# Antibody Fv substitutions against a YolD-like protein

The site on this YolD-like family protein from Alkalicoccobacillus poses a problem of mixed chemistry. It centres on a helix where nonpolar side chains lie beside hydroxyl and carboxylate groups, so a binder must cover the former while leaving the latter with water or other hydrogen-bond partners. Every structure and effect reported here rests on computational prediction, and none was measured.

Target sequence: MSDYLRRENLLWEGSRMMLPEHKQAIRAQNEYEKRVNPPLLDEQELEELGIVAMESLSYSLPIHVEYWEDGYYKKLIAVVERVNEQSKQVSFREGPESIVTVEIQKLKSIERI

Starting Fv: VH: QVQLQESGPGLVKPSETLSLTCTVSGFSVNLGAWHWVRQAPGKGLEWLGVILGEVGTKYNTPFTSRLTISVDTSKNQFSLKLSSVTAADTAVYYCARVYNGSFDHWGQGTLVTVSS VL: EIVLTQSPDFQSVTPKEKVTITCRASQSVGKNLHWYQQKPDQSPKLLIKHASTLQSGIPSRFSGSGSGTDFTLTINSLEAEDAATYYCQQGNNLLSTFGQGTKLEIK

The predicted pose of the binder on its target:
Amino acid sequence: MSDYLRRENLLWEGSRMMLPEHKQAIRAQNEYEKRVNPPLLDEQELEELGIVAMESLSYSLPIHVEYWEDGYYKKLIAVVERVNEQSKQVSFREGPESIVTVEIQKLKSIERI
Amino acid sequence: QVQLQESGPGLVKPSETLSLTCTVSGFSVNLGAWHWVRQAPGKGLEWLGVILGEVGTKYNTPFTSRLTISVDTSKNQFSLKLSSVTAADTAVYYCARVYNGSFDHWGQGTLVTVSS
Amino acid sequence: EIVLTQSPDFQSVTPKEKVTITCRASQSVGKNLHWYQQKPDQSPKLLIKHASTLQSGIPSRFSGSGSGTDFTLTINSLEAEDAATYYCQQGNNLLSTFGQGTKLEIK
């Protein structure tokens, strides 16, 4: 338990304040209003994500995956086919010719079906 | 070709810790699901637990307070420690890999006898 | 916890006859049910994966069937070398469980 000694101030980057200089940015932002930031997972969330991913890899069990790509979250149902430790990527197989490769830092959740 | 080999003492005194190591060749210990399974003399197979590379562990419920499974990536090994052993822990201990949901590779097994 | 119950516990069988062993799961495991052969003083050996897929190198006299909760291992023409204990195992989750085993002996 204490062997994971990282400070847990993870209430960071909360709400943004609405300042006068934000008025122009907000009007431009309205066009991109649906874009969101990449996920930011704590150590416990990353550990659980890894467990479910490795379970899918070893047991060929289907999972629900949510990941961030270019400002949007996407979802898929797949089985983990490969984990590349050097590139920090996970390859998800949706079907015989459909593989989606996602960087680990862009993963929001992996859940058992 | 994936191969698994158990090693460790064959005799352990009651109340002490049973410690075994499985050496893996032909596959990265970080990319597999590595299990310990035991078999008491004349009995069936009993699953003890699994380690998923360096990611995490799961233990069979009766063993959660006594069992530790760990991995040593530098040696491509994973290990079992079972504390506070009794004669009921006398068994052949197997290490094994799960792939595609089944145990496709097993070690040869090592008999551990708990006796004074 | 998923409990696997095999039937029978023991069977004495004449060579060249058909043998049927069953495994019943306490809840559905889909096709995630696997069969192993264990000869005396040896490690278990995977025979059949995913209920019905024969493992490479296993003789075609072995076959498996079933899904959900009821599964069958069949040996269509028993040979002397098939005397062993057979186990089913579910792979539906990380908490792998085995049936209690079925011992086959040759008459």

Residues are numbered sequentially along each chain, without an antibody numbering scheme. In the starting design, heavy-chain Val55 lay against target Gly50, Ile51 and Met54, while heavy-chain Asn30 and Leu31 met target Glu85. The CDR-H3 backbone formed hydrogen bonds with target Ser58, and both chains contacted target Tyr59. Each variant was made from the running best and compared with it.

## Round 1: valine in place of heavy-chain Leu52

Valine at this CDR-H2 position was predicted to be strongly deleterious. Leucine had only grazed target Ile51, Met54 and Glu55, and the variant could not be placed reliably on the target. Such light contacts did not explain so large an effect.

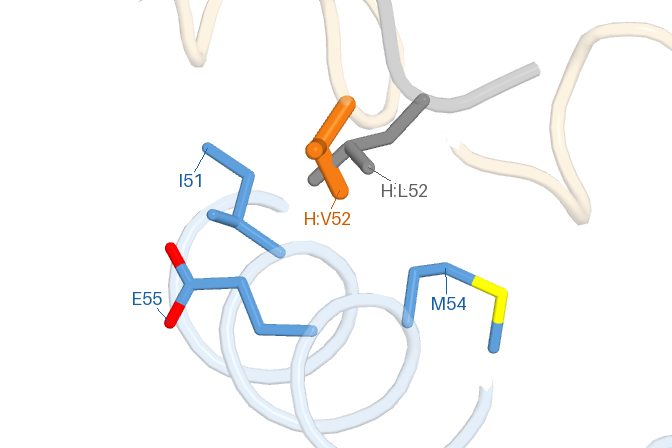
Valine (orange) in place of heavy-chain Leu52 (gray), with target Ile51, Met54 and Glu55 (blue). Dashes in these pictures mark polar contacts in a single prediction; a bond that most other predictions lack is treated as absent in the text.

## Round 2: arginine in place of heavy-chain Gly56

Arginine here in CDR-H2 was predicted to weaken binding greatly. Glycine had made no consistent target contact, and no dependable complex emerged with arginine. The loop may need glycine's small size or backbone freedom.

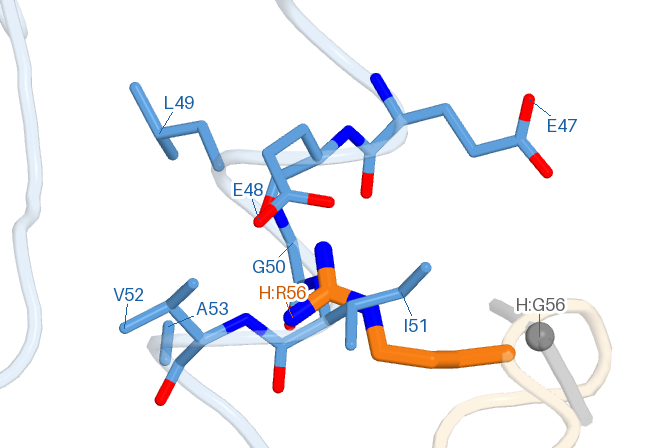
Arginine in place of heavy-chain Gly56, overlaid on the earlier pose, with target Glu47 through Ala53.

## Round 3: leucine in place of heavy-chain Val55

A large loss of binding was predicted for leucine. The CDR-H2 valine had rested on target Gly50, Ile51 and Met54, whereas the variant's placement was uncertain. Both residues are nonpolar, which suggests that leucine's extra length or different branching fitted the helix poorly.

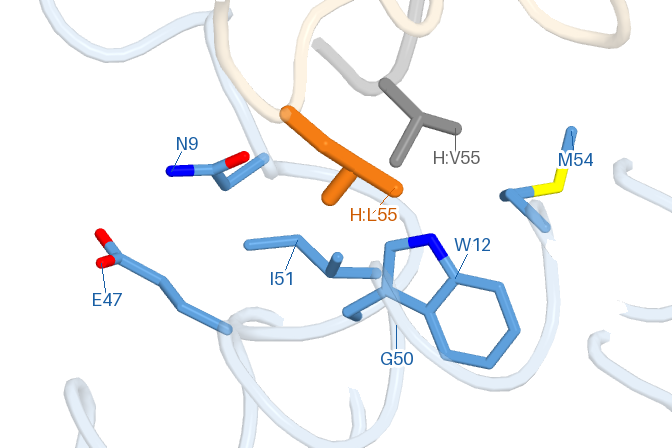
Leucine in place of heavy-chain Val55, with target residues including Gly50, Ile51 and Met54.

## Round 4: proline in place of heavy-chain Tyr99

Proline in CDR-H3 was predicted to be highly deleterious. Tyrosine had only brushed target Ser58, but the proline variant had no reliable binding mode. Proline restricts the backbone and may have disturbed neighbouring heavy-chain Asn100 and Gly101, whose backbones had bonded to that serine.

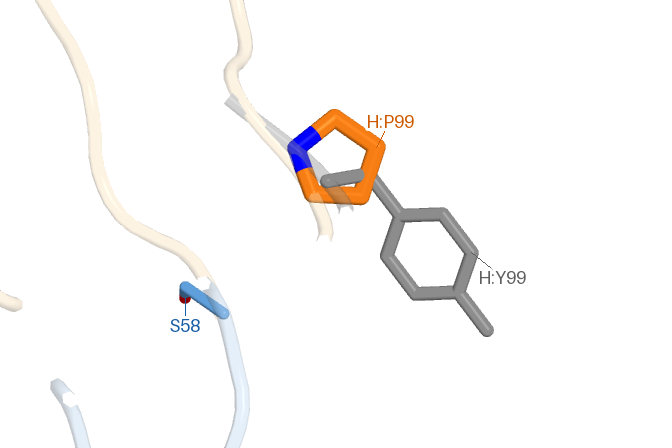
Proline in place of heavy-chain Tyr99, overlaid on the earlier pose, with target Ser58.

## Round 5: methionine in place of heavy-chain Leu52

Methionine was predicted to weaken binding sharply, leaving the starting design as the running best. Leucine's marginal contacts with target Ile51, Met54 and Glu55 gave way to an ill-defined complex. Nonpolar character alone was apparently insufficient here.

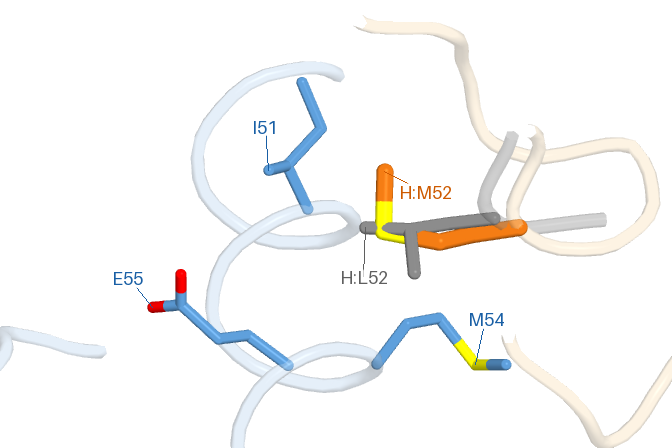
Methionine in place of heavy-chain Leu52, with target Ile51, Met54 and Glu55.

## Round 6: leucine in place of heavy-chain Gly32

Leucine at this CDR-H1 position was predicted to be beneficial and was carried forward. Glycine had scarcely reached target Met54 and Ser58, whereas leucine settled against target Leu57 and Ser58. The Fv also shifted, and heavy-chain Val98 gained a backbone hydrogen bond to target Ser58. The added side chain probably filled unused space beside the helix, although the shift may also have contributed.

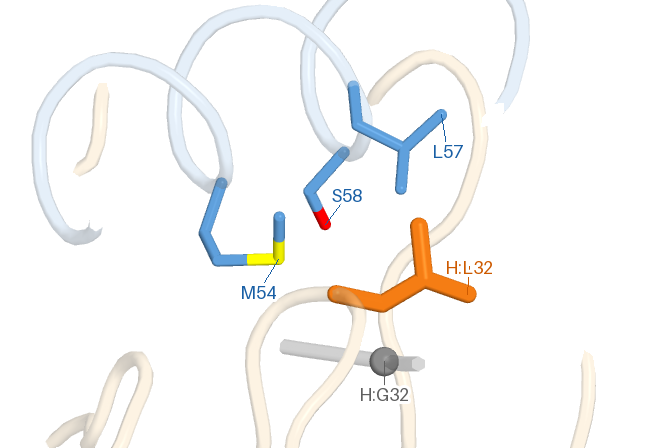
Leucine in place of heavy-chain Gly32, with target Met54, Leu57 and Ser58.

## Round 7: asparagine in place of heavy-chain Glu54

Asparagine was predicted to strengthen binding and joined the running best. Neither residue at this CDR-H2 position touched the target consistently, so contacts did not explain the gain. Removing a negative charge may have eased longer-range repulsion from the glutamate-rich target helix.

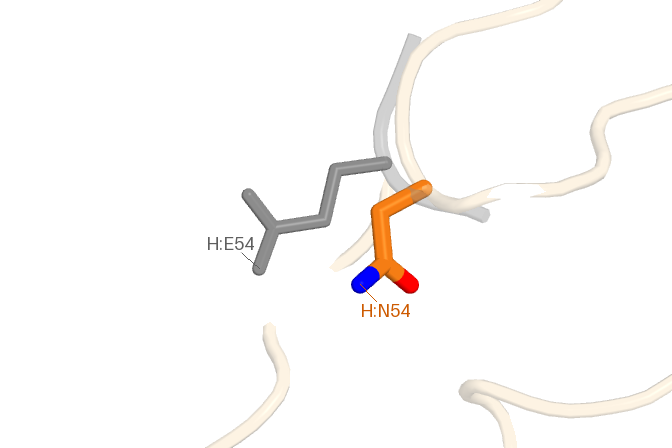
Asparagine in place of heavy-chain Glu54, with no target residue close enough to draw.

## Round 8: asparagine in place of heavy-chain Leu32

The prediction for asparagine here was strongly deleterious. Leucine's packing against target Leu57 and Ser58 was reduced to glancing contact with Met54 and Ser58. Other CDR-H1 contacts present in the running best also disappeared: heavy-chain Ser28 lost its hydrogen bond to target Glu85, and heavy-chain Leu31 and Ala33 lost their packing against target Met54 and Tyr59, respectively. Heavy-chain Val55 gained contact with target Gly50 and Met54, without offsetting the loss. Leucine thus appeared to help seat the whole CDR-H1 loop.

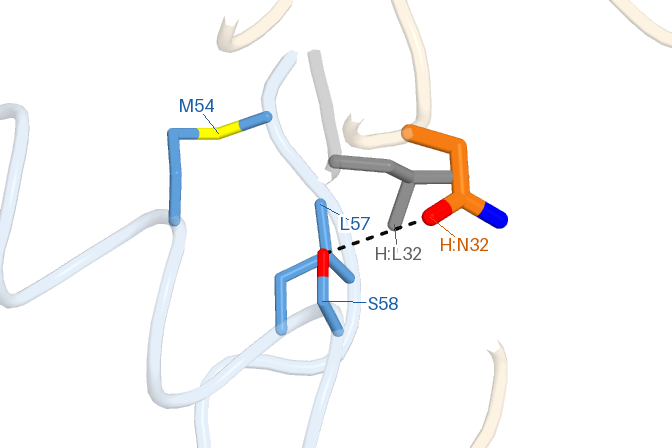
Asparagine in place of heavy-chain Leu32, with target Met54, Leu57 and Ser58.

## Round 9: valine in place of heavy-chain Leu52 and arginine in place of light-chain Asn93

Together, valine and arginine were predicted to be beneficial, and both were kept. Heavy-chain Leu52 had by now packed against target Ile51, Met54 and Glu55, and valine retained the latter two contacts. In CDR-L3, asparagine had skimmed target Tyr59, while arginine lay against target Leu61, close to the like charge of target Arg112.

Arginine's long side chain may have supplied enough packing to outweigh that repulsion, but neither substitution was isolated in this background. Valine alone had been strongly deleterious in the first round's prediction, so either its effect depended on its surroundings or arginine compensated for it.

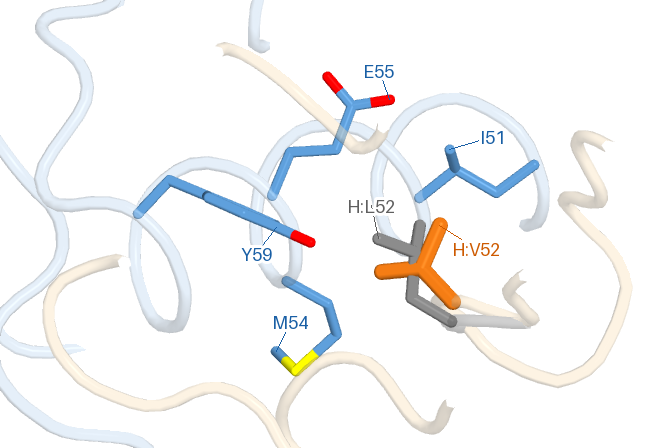
Valine in place of heavy-chain Leu52, with target Ile51, Met54, Glu55 and Tyr59.

## Round 10: phenylalanine in place of heavy-chain Gly56

Predicted binding was much weaker with phenylalanine. Glycine had sat just within reach of target Ile51, and the variant could not be positioned with confidence. Charged and aromatic replacements had now fared alike, pointing to bulk or backbone geometry as the likely constraint.

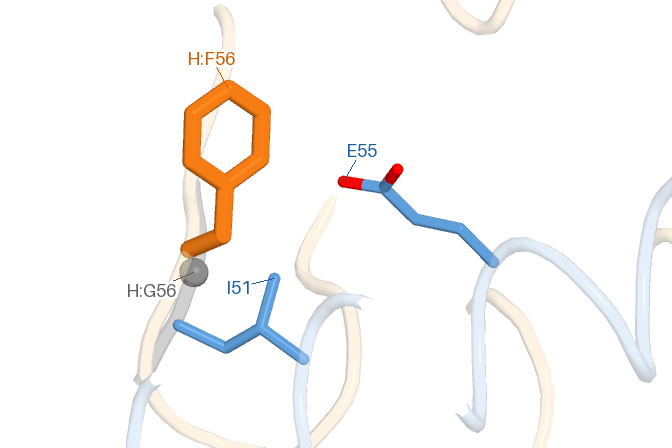
Phenylalanine in place of heavy-chain Gly56, overlaid on the earlier pose, with target Ile51 and Glu55.

## Round 11: proline in place of light-chain Leu94

Proline in CDR-L3 was predicted to be deleterious. Leucine had leaned on target Glu55 and Tyr59, while proline kept no persistent contact. Its compact ring probably could not reach the surface that leucine had covered.

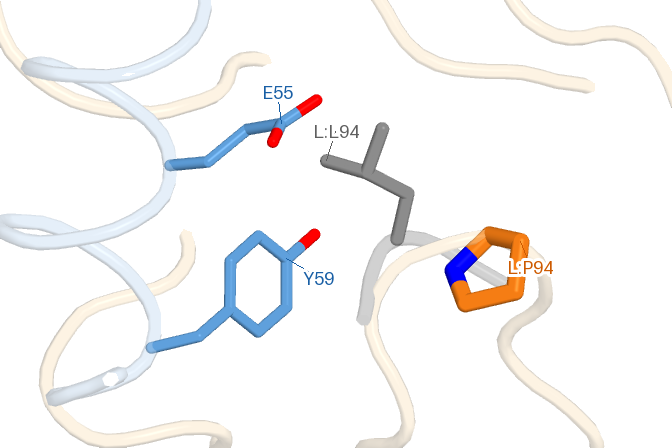
Proline in place of light-chain Leu94, with target Glu55 and Tyr59.

## Round 12: tryptophan in place of heavy-chain Gly53

Tryptophan was predicted to weaken binding severely. The CDR-H2 glycine had lightly touched target Gly50, Ile51 and Met54, and no trustworthy arrangement was found for the variant. There was probably too little room for an indole ring between loop and helix.

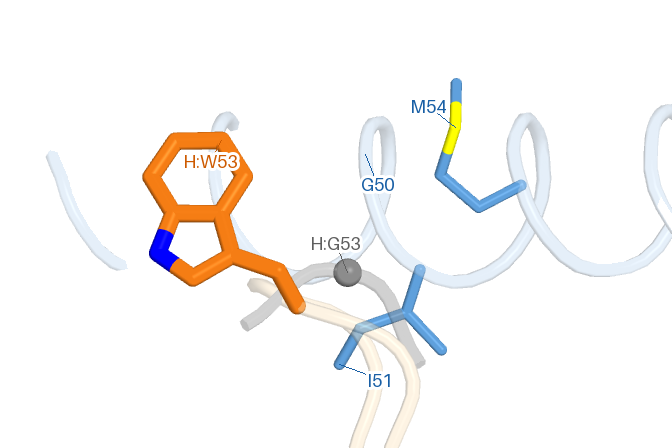
Tryptophan in place of heavy-chain Gly53, overlaid on the earlier pose, with target Gly50, Ile51 and Met54.

## Round 13: glutamine in place of heavy-chain Leu32

A strongly deleterious effect was predicted for glutamine. Leucine had fitted against target Leu57 and Ser58, whereas glutamine left the complex unresolved. Taken with the asparagine result, this suggested that a polar amide is a poor substitute for hydrocarbon on this patch.

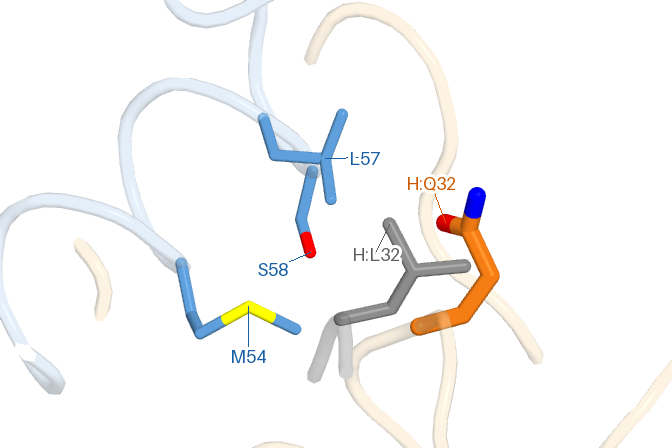
Glutamine in place of heavy-chain Leu32, with target Met54, Leu57 and Ser58.

## Round 14: phenylalanine in place of heavy-chain Leu31

Phenylalanine in CDR-H1 was predicted to weaken binding greatly. Like leucine, it contacted target Met54, Val83 and Glu85, but the hydrogen bond from heavy-chain Ser28 to target Glu85 was lost. The larger ring may have displaced the loop or the glutamate enough to break that bond.

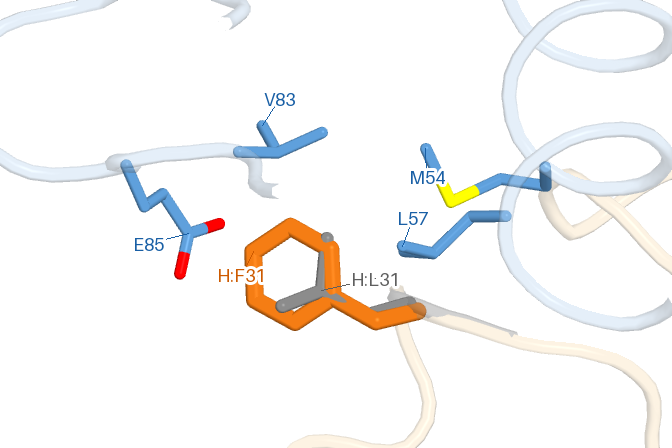
Phenylalanine in place of heavy-chain Leu31, with target Met54, Leu57, Val83 and Glu85.

## Round 15: glycine in place of heavy-chain Ser28

Glycine at this CDR-H1 position was predicted to be highly deleterious. Serine had formed a hydrogen bond to target Glu85, and glycine made no lasting contact. The result supported a role for pairing a hydroxyl with that carboxylate, though added loop flexibility could also have mattered.

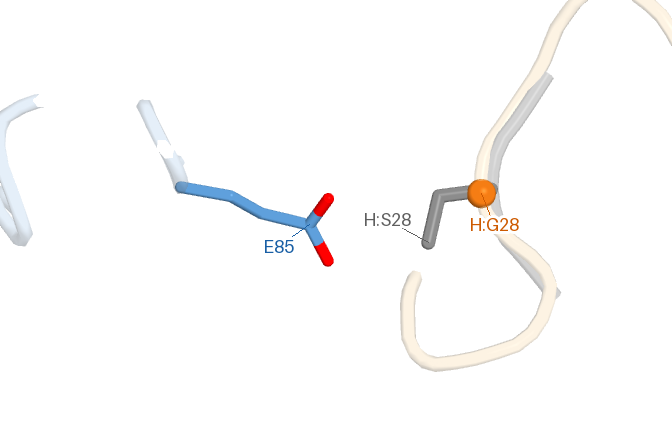
Glycine in place of heavy-chain Ser28, with target Glu85.

## Round 16: leucines in place of heavy-chain Ala33 and Gly53

With both leucines, predicted binding weakened sharply. The CDR-H1 alanine had made a backbone hydrogen bond to target Ser58 and rested on target Tyr59, while the glycine had grazed target Gly50, Ile51 and Met54. The variant lacked a reliable placement. Crowding was plausible at either position, but the two effects could not be separated.

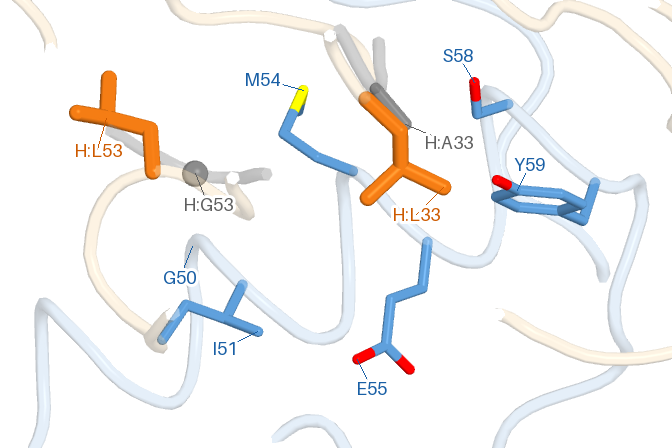
Leucines in place of heavy-chain Ala33 and Gly53, overlaid on the earlier pose, with target residues including Ile51, Met54, Ser58 and Tyr59.

## Round 17: glutamate in place of heavy-chain Ser28 and isoleucine in place of heavy-chain Asn100

Glutamate and isoleucine together were predicted to be strongly deleterious. Serine had hydrogen-bonded to target Glu85, and the CDR-H3 asparagine to target Ser60 and, backbone to backbone, Ser58. The variant's orientation was uncertain. Glutamate could repel target Glu85, and isoleucine's side chain cannot form hydrogen bonds, so either or both may have been responsible.

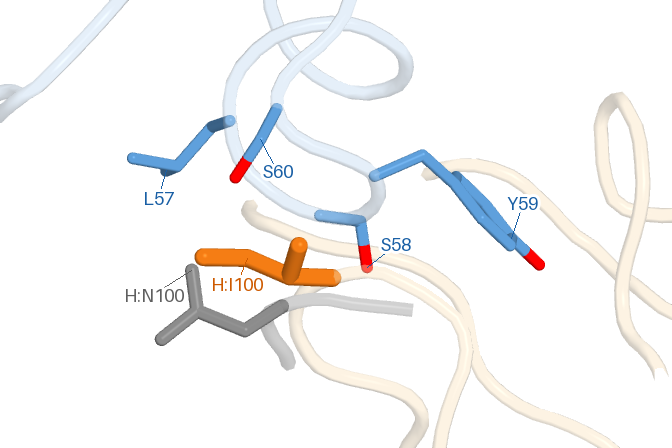
Isoleucine in place of heavy-chain Asn100, overlaid on the earlier pose, with target Leu57, Ser58, Tyr59 and Ser60.

## The final design and the target's preferences

The best design overall came from round 9 and was predicted to bind far more strongly than the start. It carried leucine in place of heavy-chain Gly32, valine in place of heavy-chain Leu52, asparagine in place of heavy-chain Glu54 and arginine in place of light-chain Asn93. Its interface was modelled with confidence.

Final Fv: VH: QVQLQESGPGLVKPSETLSLTCTVSGFSVNLLAWHWVRQAPGKGLEWLGVIVGNVGTKYNTPFTSRLTISVDTSKNQFSLKLSSVTAADTAVYYCARVYNGSFDHWGQGTLVTVSS VL: EIVLTQSPDFQSVTPKEKVTITCRASQSVGKNLHWYQQKPDQSPKLLIKHASTLQSGIPSRFSGSGSGTDFTLTINSLEAEDAATYYCQQGNRLLSTFGQGTKLEIK

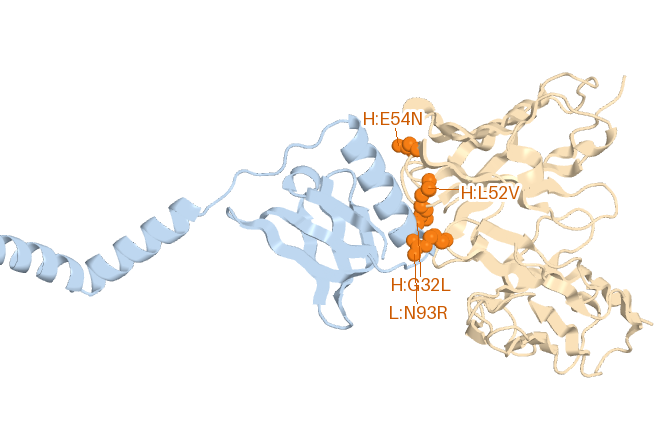
The final complex, with the target pale blue, the Fv pale orange and side chains that differ from the start as orange spheres.

The predictions favored aliphatic side chains of closely matched size over the target's nonpolar surfaces. Heavy-chain Leu31 covered target Met54 and Val83, heavy-chain Leu32 met target Leu57 and Ser58, and light-chain Leu94 reached target Glu55 and Tyr59. Heavy-chain Val55 lay against target Glu47 and Ile51. Heavy-chain Val52 and light-chain Arg93 were favored only as a pair, and neutral asparagine was preferred to glutamate at heavy-chain position 54.

The favored design also supplied partners for the polar groups. Heavy-chain Ser28 and Asn30 hydrogen-bonded to target Glu85, heavy-chain His35 to target Tyr59, and heavy-chain Asn100 to target Ser60. Backbone hydrogen bonds linked heavy-chain Ala33, Val98, Asn100 and Gly101 to target Ser58.

In the heavy chain, the predictions argued against bulky replacements for Gly53 or Gly56, phenylalanine at 31, polar amides at 32, methionine at 52, leucine at 55 and loss of the Ser28 hydroxyl. Proline was disfavored at both heavy-chain position 99 and light-chain position 94.